# Designing an antibody against a Thermoplasma 72K mitochondrial outer membrane protein related protein

The target sequence is: MEEFTKAIEIIPDDPDLYHNRGMAYYSMKKYEEAIKDLKKSISLDASQPDYHNVLGSVYEDMGLVDKAIQEFTAAIKIENDIPDYYYNRGNAYWKKGDVDKALEDYSKAADLDSTDQIFVYKKYEALMNLGRLNEALATIEKAIKIVPANYNYLLMKADVLIRMGRKEEASEVIEEVEKLDPGNQEAERLRKMIMQGDPVR

The starting antibody Fv, numbered sequentially along each chain, is: VH: EVQLVESGGGLVQPGGSLRLSCAASGFTLSSYDMHWVRQAPGKGLEWVAYINSKGTRKYYADSVKGRFTISADTSKNTAYLQMNSLRAEDTAVYYCARGEGKGPGSYFDYWGQGTLVTVSS VL: DIQMTQSPSSLSASVGDRVTITCRASQSIMSFLAWYQQKPGKAPKLLIYSASSLQSGVPSRFSGSRSGTDFTLTISSLQPEDFATYYCQQYLDVPLTFGQGTKVEIK

A model of the two together, with the target as the first chain:
């Protein structure tokens, strides 16, 4: 903290110094001080997308979701190929209850980095929340082709198939998990869910 | 054989700086994501920092944001943690760890032996 | 942030005992959970990934399971070399978070 303040006294127009002090205030949960320094860094150099992204994160932690979305959008306008900016804006839309816009941003993040499990998971969750089950299945099937050793993807595929009522296909995926990991208890749990069947009558 | 060897720990005063190194062998840093994890004496594990294999994505724990910088030099097969504005609560054994997953959400299949950083007046 | 609540903080058991350690996640993490063993003065060692998958070279007496947000590490027949502290870790999202640890003492 004191090192940044001393450096600012020497070079008071260096935007990185204010940005770094703003991040230090943010880590201390001193949000008002963080915002002041982060806004100062942006006023000195508005062309740095990370300055906007960090300010957006501070607003989101304060529950100021609309302001967070504005800053993440500003980061994206400067550099439109960073998956983290879309992921962060997607999370802000999710907190706001706008699942459709969250899905758009999670989908873009997943397109920019198709191997990152958090982007795949969030896209899948948004689709599941919207009841777009065929698209959720297609999403996880694509992820399995790219990263076939990820057992969590196989379990997610079984879960969406169960929700779709496609119990025979879910059983086949569960069998695949059991061949790869004998005694897998998540596979046992999903098998029990299949046995609960639809109500008849 | 995969090995990770940390160095650069030591005694430092509050407000000081240290640079930790993590020399990798048995694999190339350009193929794996790397993390730093620390453990205060007698305490549990705390994740500190992440860098992806390309060096284009970095994440930090809230407790170190703005003070620590992770980097990698693929030509030396070495990851680094630059620690500035050190505080007493930064006193810990620092481990570098290899991420097995793709992206920042990883479990750690290989760990170094750790290097002790002591921040004391 | 995703919090991991691990219990018990310590336990004592005899060689041959079945030992169970639990972690609870503060939200759904699917099966993105790992277990580590740490002996005094040593780095942690990966035991389990994906909640239940055994890392290569880990004895079969170790197993992991999931029920919703509750995760369990089981040692089916405790051996003298199993004296250690055990940690769970979620790896769905950053910040990556660990349970506080469970110290297993052998009587």
């Amino acid at each position: 903290m004191e090192e940044f303040t001393k450096a600012i006294e020497i070079i008071p127009d260096d935007p990185d110094l204010y940005h770094n002090r703003g991040m230090a205030y943010y880590s201390m949960k001193k949000y008002e001080e963080a915002i002041k320094d982060l806004k100062k860094s942006i006023s000195l150099d508005a062309s740095q997308p990370d300055y906007h992204n960090v300010l957006g994160s501070v607003y989101e932690d304060m529950g100021l979701v609309d302001k967070a979305i504005q800053e993440f959008t500003a980061a994206i306008k400067i550099e439109n190929d960073i998956p983290d900016y879309y992921y962060n804006r997607g999370n802000a839309y999710w907190k706001k209850g706008d699942v459709d816009k969250a899905l758009e941003d999670y989908s873009k993040a997943a397109d920019l980095d198709s191997t990152d499990q958090i982007f795949v998971y969030k896209k899948y969750e948004a689709l599941m929340n919207l009841g777009r089950l065929n698209e959720a299945l297609a999403t996880i099937e694509k992820a399995i082709k790219i990263v076939p050793a990820n057992y969590n993807y196989l379990l997610m595929k079984a879960d969406v198939l169960i929700r779709m009522g496609r119990k025979e296909e879910a059983s086949e995926v569960i069998e695949e998990v059991e061949k790869l990991d004998p005694g897998n208890q998540e596979a046992e749990r999903l098998r029990k869910m299949i046995m609960q069947g639809d109500p008849v009558r | 054989e995969v090995q990770l060897v940390e160095s650069g720990g030591g005694l430092v005063q509050p407000g000081g700086s240290l640079r930790l190194s993590c020399a990798a062998s048995g694999f190339t840093l350009s193929s794996y994501d790397m993390h730093w994890v620390r453990q205060a004496p007698g305490k549990g594990l705390e994740w500190v920092a992440y860098i992806n294999s390309k060096g284009t994505r970095k994440y930090y724990a809230d407790s170190v944001k703005g003070r620590f910088t992770i980097s990698a030099d693929t030509s030396k097969n070495t990851a680094y943690l630059q620690m500035n504005s050190l505080r007493a609560e930064d006193t810990a054994v620092y481990y570098c760890a290899r991420g097995e997953g793709k992206g920042p959400g990883s479990y750690f299949d290989y760990w170094g032996q750790g290097t002790l950083v002591t921040v004391s007046s | 942030d995703i919090q991991m609540t691990q219990s018990p903080s310590s336990l004592s058991a005899s060689v041959g005992d079945r030992v169970t350690i639990t972690c609870r996640a503060s939200q759904s993490i699917m099966s993105f959970l790992a277990w580590y063993q740490q002996k005094p003065g040593k780095a942690p060692k990966l035991l389990i990934y994906s909640a239940s998958s055994l890392q290569s070279g880990v004895p079969s007496r170790f197993s992991g399971s999931r029920s919703g947000t509750d995760f369990t590490l089981t040692i089916s027949s405790l051996q003298p070399e199993d004296f250690a502290t055990y940690y769970c870790q979620q790896y769905l999202d950053v910040p990556l978070t660990f349970g506080q640890g469970t110290k297993v003492e052998i009587k």

All structures and binding changes here are computed, not measured.

## Heavy P104N, light M30I and S31Y

Would I regret ordering these mutations?

Result: Probably; predicted binding gets much worse, and the starting design stays. Light M30 rests against target Y121, while heavy P104 and light S31 only graze the target. The variant has no reliable pose, so its contacts cannot explain the loss.

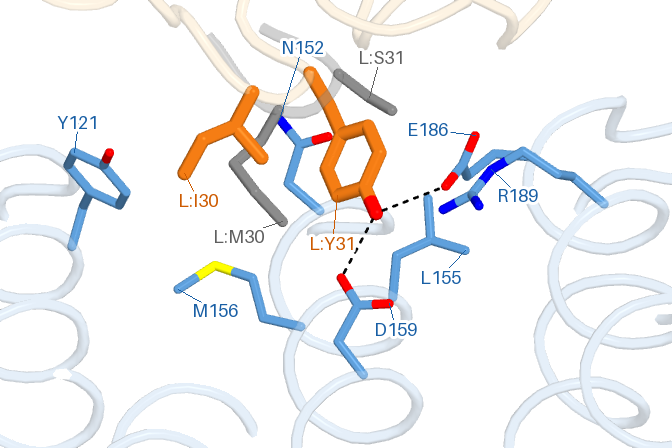
Light S31Y and M30I (old side chains gray, new orange) near target Y121, N152 and L155 (blue). These views use one predicted model apiece and draw its polar contacts as dashes; the text counts only contacts that most of the models share.

## Heavy Y59A, light S53Y

Is predicted binding preserved, improved or reduced?

Result: Reduced. Alanine removes the ring and hydroxyl with which heavy Y59 meets target D84. Light S53 touches target Y151 and hydrogen-bonds to D181, where tyrosine may be too bulky, though the new pose is uncertain.

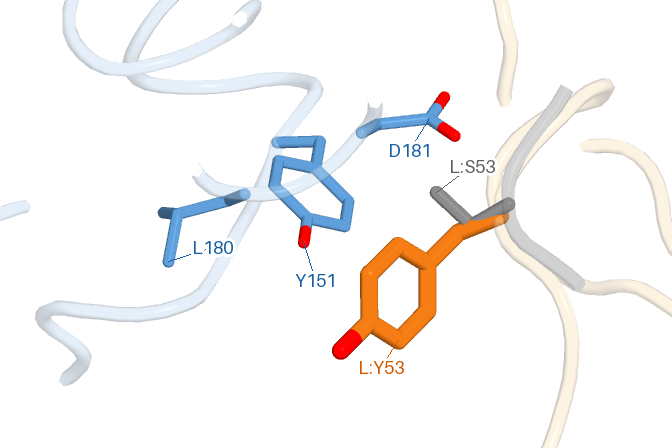
Light S53Y near target Y151 and D181.

## Light Y91L and D93R

With only these differences, would predicted binding remain the same?

Result: No, it would fall sharply. In CDR-L3, Y91 makes a backbone hydrogen bond to target Q117, and D93 hydrogen-bonds to target Y87. Leucine keeps the backbone but might shift it, while arginine reverses the charge. No dependable pose emerges.

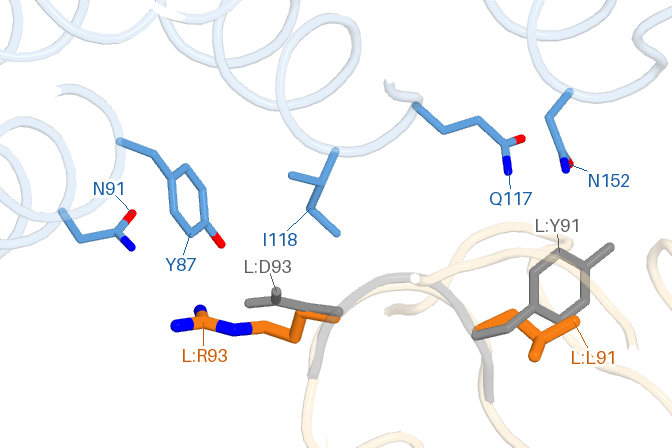
Light D93R and Y91L near target Y87, Q117 and I118.

## Light F32Y, L92W and D93M

What do these mutations do to predicted affinity?

Result: They reduce it greatly. Light F32 lies against target Q117 and N152, and light L92 and D93 share target I118. Tryptophan may overcrowd this patch, but without a convincing pose that is conjecture.

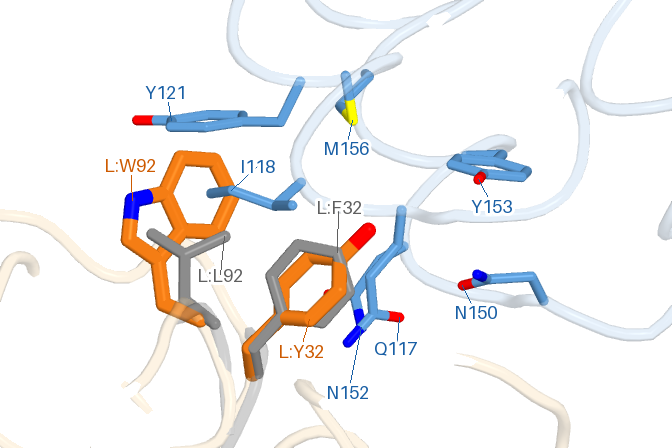
Light L92W and F32Y, overlaid on the earlier pose, near target Q117, I118 and Y121.

## Heavy G105T, light F32D and S53I

Is this an order I'd regret?

Result: Probably; modelled binding is far weaker, with no settled pose. Heavy G105 bonds to target Q117 through its backbone, which threonine could strain. Light position 32 also loses its ring, and light 53 its hydroxyl for target D181.

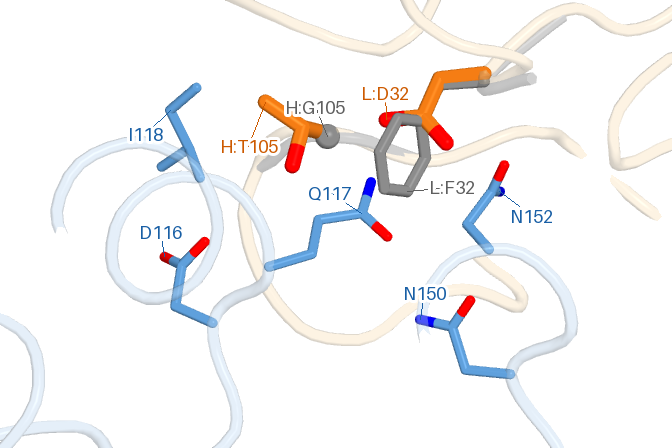
Light F32D and heavy G105T, overlaid on the earlier pose, near target Q117 and N152.

## Light F32E and D93V

Does predicted binding hold, rise or fall?

Result: It falls steeply, leaving the pose unresolved. Glutamate puts a charge where a ring meets target Q117 and N152, and valine cannot keep the hydrogen bond to target Y87. Either could be costly.

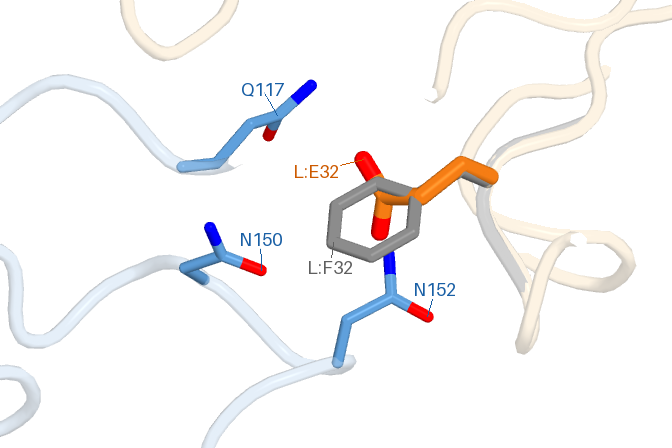
Light F32E, overlaid on the earlier pose, near target Q117 and N152.

## Heavy R57Q, light F32H and S50N

If nothing else changed, would predicted binding stay the same?

Result: No, it would decrease greatly. Heavy R57, in CDR-H2, forms salt bridges with target D84, D113 and D116, which neutral glutamine cannot. The light mutations also alter side chains touching target Q117 and Y151, and the uncertain pose leaves the cause open.

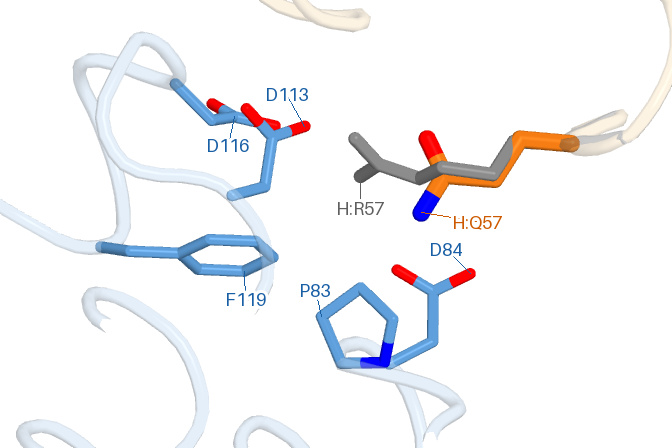
Heavy R57Q, overlaid on the earlier pose, near target D84, D113 and D116.

## Light F32Y, S53K and Y91S

Excuse the basic question, but what happens to predicted affinity?

Result: It drops sharply, with no trustworthy pose. Both light F32 and Y91 contact target Q117, so changing them together may unsettle that site. Lysine could in principle pair with target D181, but no benefit shows.

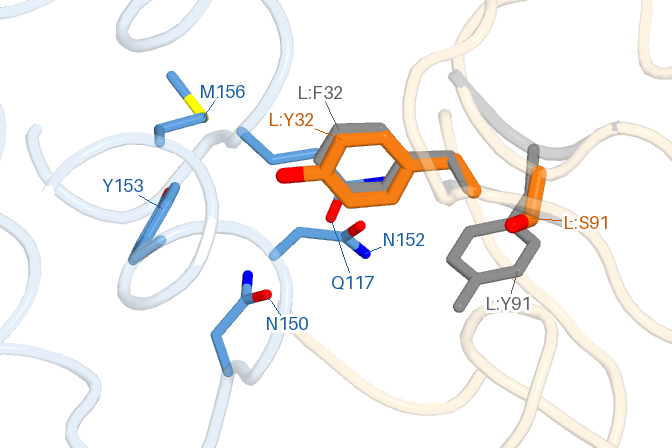
Light F32Y and Y91S, overlaid on the earlier pose, near target Q117 and N152.

## Heavy R57M and P104L, light D93Y

Would I be sorry to order this variant?

Result: Probably; predicted binding is much poorer and the pose undetermined. Methionine removes the charge facing the target's aspartates, a plausible cause. The loop proline near target D116 and the light aspartate bonded to target Y87 disappear too.

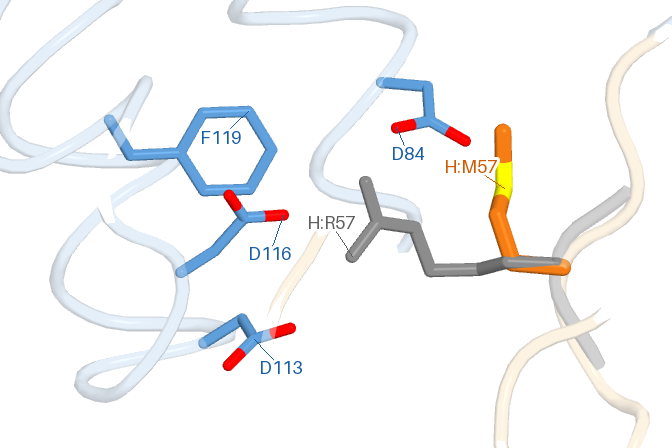
Heavy R57M, overlaid on the earlier pose, near target D84, D113 and D116.

## Light F32W and D93Y

Is modelled binding preserved, improved or reduced?

Result: Improved, making this the best design so far. Light W32 keeps the contacts with target Q117 and N152, reaches Y121 and Y153, and hydrogen-bonds to Q117. Its larger ring and NH group seem to suit this site. Light Y93 loses the bond to target Y87 but stays against I118. Neither mutation can be credited alone.

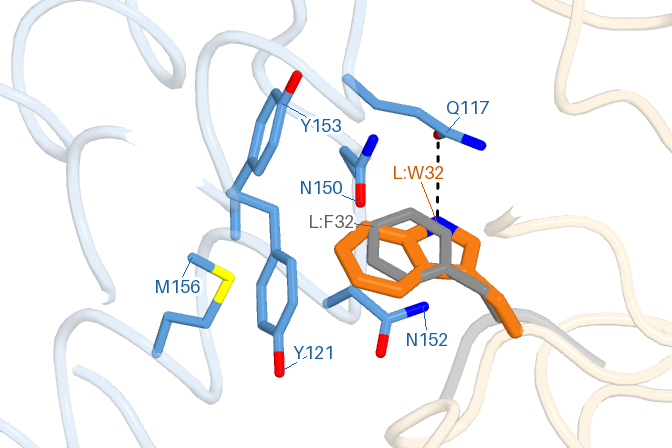
Light F32W near target Q117, Y121, N152 and Y153.

## Light S50W and L92I

Added to the best design so far, would these leave predicted binding unchanged?

Result: No, it would decline greatly, so both are dropped. Light S50 sits against target Y151, perhaps with little room for tryptophan. Isoleucine reshapes the side chain touching target I118 and Y121. The pose is too uncertain to separate these effects.

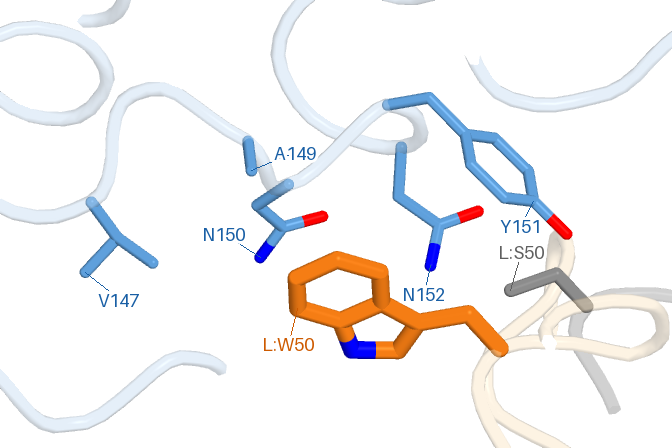
Light S50W near target N150, Y151 and N152.

## Light M30F, S31H and S52T

What do these do to expected affinity?

Result: They raise it, and all three are carried forward. Light F30 extends from target Y121 to N152, L155 and M156, suggesting that a ring covers this largely hydrophobic surface better. Light H31 trades a backbone bond to target N152 for packing on L155 and E186, while light T52 loses a bond to target N184. Elsewhere, light S28, S50 and Y93 gain hydrogen bonds to target Y121, N152 and D84, respectively.

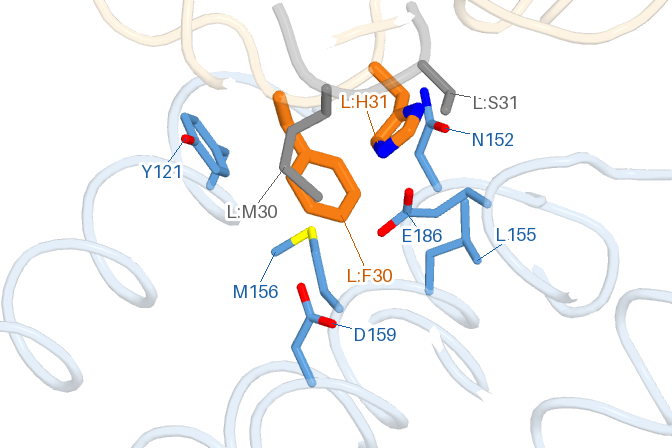
Light M30F and S31H near target Y121, L155, M156 and E186.

## Heavy R57L, light S53T and Y93N

Would ordering these be cause for regret?

Result: Probably; computed binding worsens greatly, with no clear pose, and none is kept. Leucine cannot form salt bridges with target D113 and D116. Asparagine removes the ring lying on target Y87 and I118, and threonine adds bulk beside target D181.

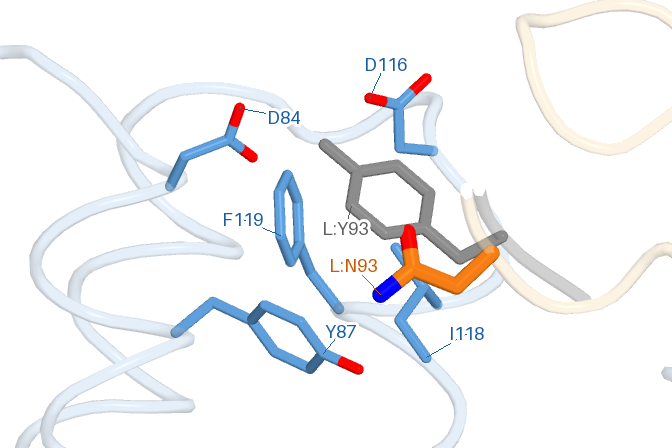
Light Y93N, overlaid on the earlier pose, near target D84, Y87 and I118.

## Heavy T56N and Y59E, light F30Y

Is predicted binding maintained, strengthened or weakened?

Result: Strengthened, and all three are kept. Light Y30 retains the ring's packing and adds hydrogen bonds to target D159 and the M156 backbone, plausibly explaining the gain. Heavy position 59 gives up its contact with target D84, and heavy 56 has no lasting contact before or after. Light Q27 and Y49 gain contacts with target Y87 and D181, while light H31 leaves target L155.

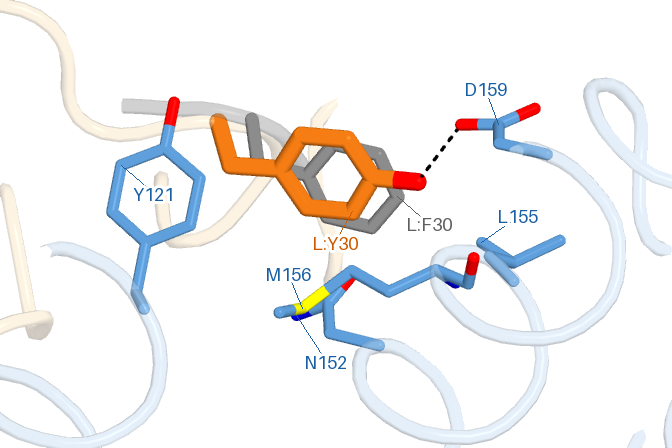
Light F30Y near target Y121, M156 and D159.

## What this target wants

The last variant is the best overall, with a confidently modelled interface and far better predicted binding than the start: VH: EVQLVESGGGLVQPGGSLRLSCAASGFTLSSYDMHWVRQAPGKGLEWVAYINSKGNRKEYADSVKGRFTISADTSKNTAYLQMNSLRAEDTAVYYCARGEGKGPGSYFDYWGQGTLVTVSS VL: DIQMTQSPSSLSASVGDRVTITCRASQSIYHWLAWYQQKPGKAPKLLIYSATSLQSGVPSRFSGSRSGTDFTLTISSLQPEDFATYYCQQYLYVPLTFGQGTKVEIK

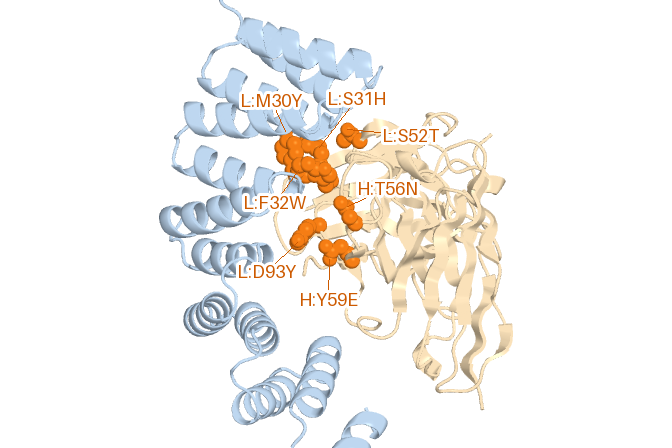
The final complex, with the target pale blue, the binder pale orange and mutated side chains as orange spheres.

The predictions favor large aromatics on the light chain: Y30 along target Y121, L155 and M156, with its hydroxyl reaching D159; W32 among target Q117, Y121 and Y153; and Y93 against target D84, I118 and F119. They also favor keeping heavy R57 for target D113 and D116, heavy G105 and light Y91 for backbone bonds to target Q117, light L92 for hydrophobic packing, and small, polar serines at light 50 and 53.

Variants that neutralize heavy 57, put an acid at light 32, or enlarge light 50 or 53 all fare worse in the predictions. Since mutations always come in groups, these are cautions rather than isolated effects.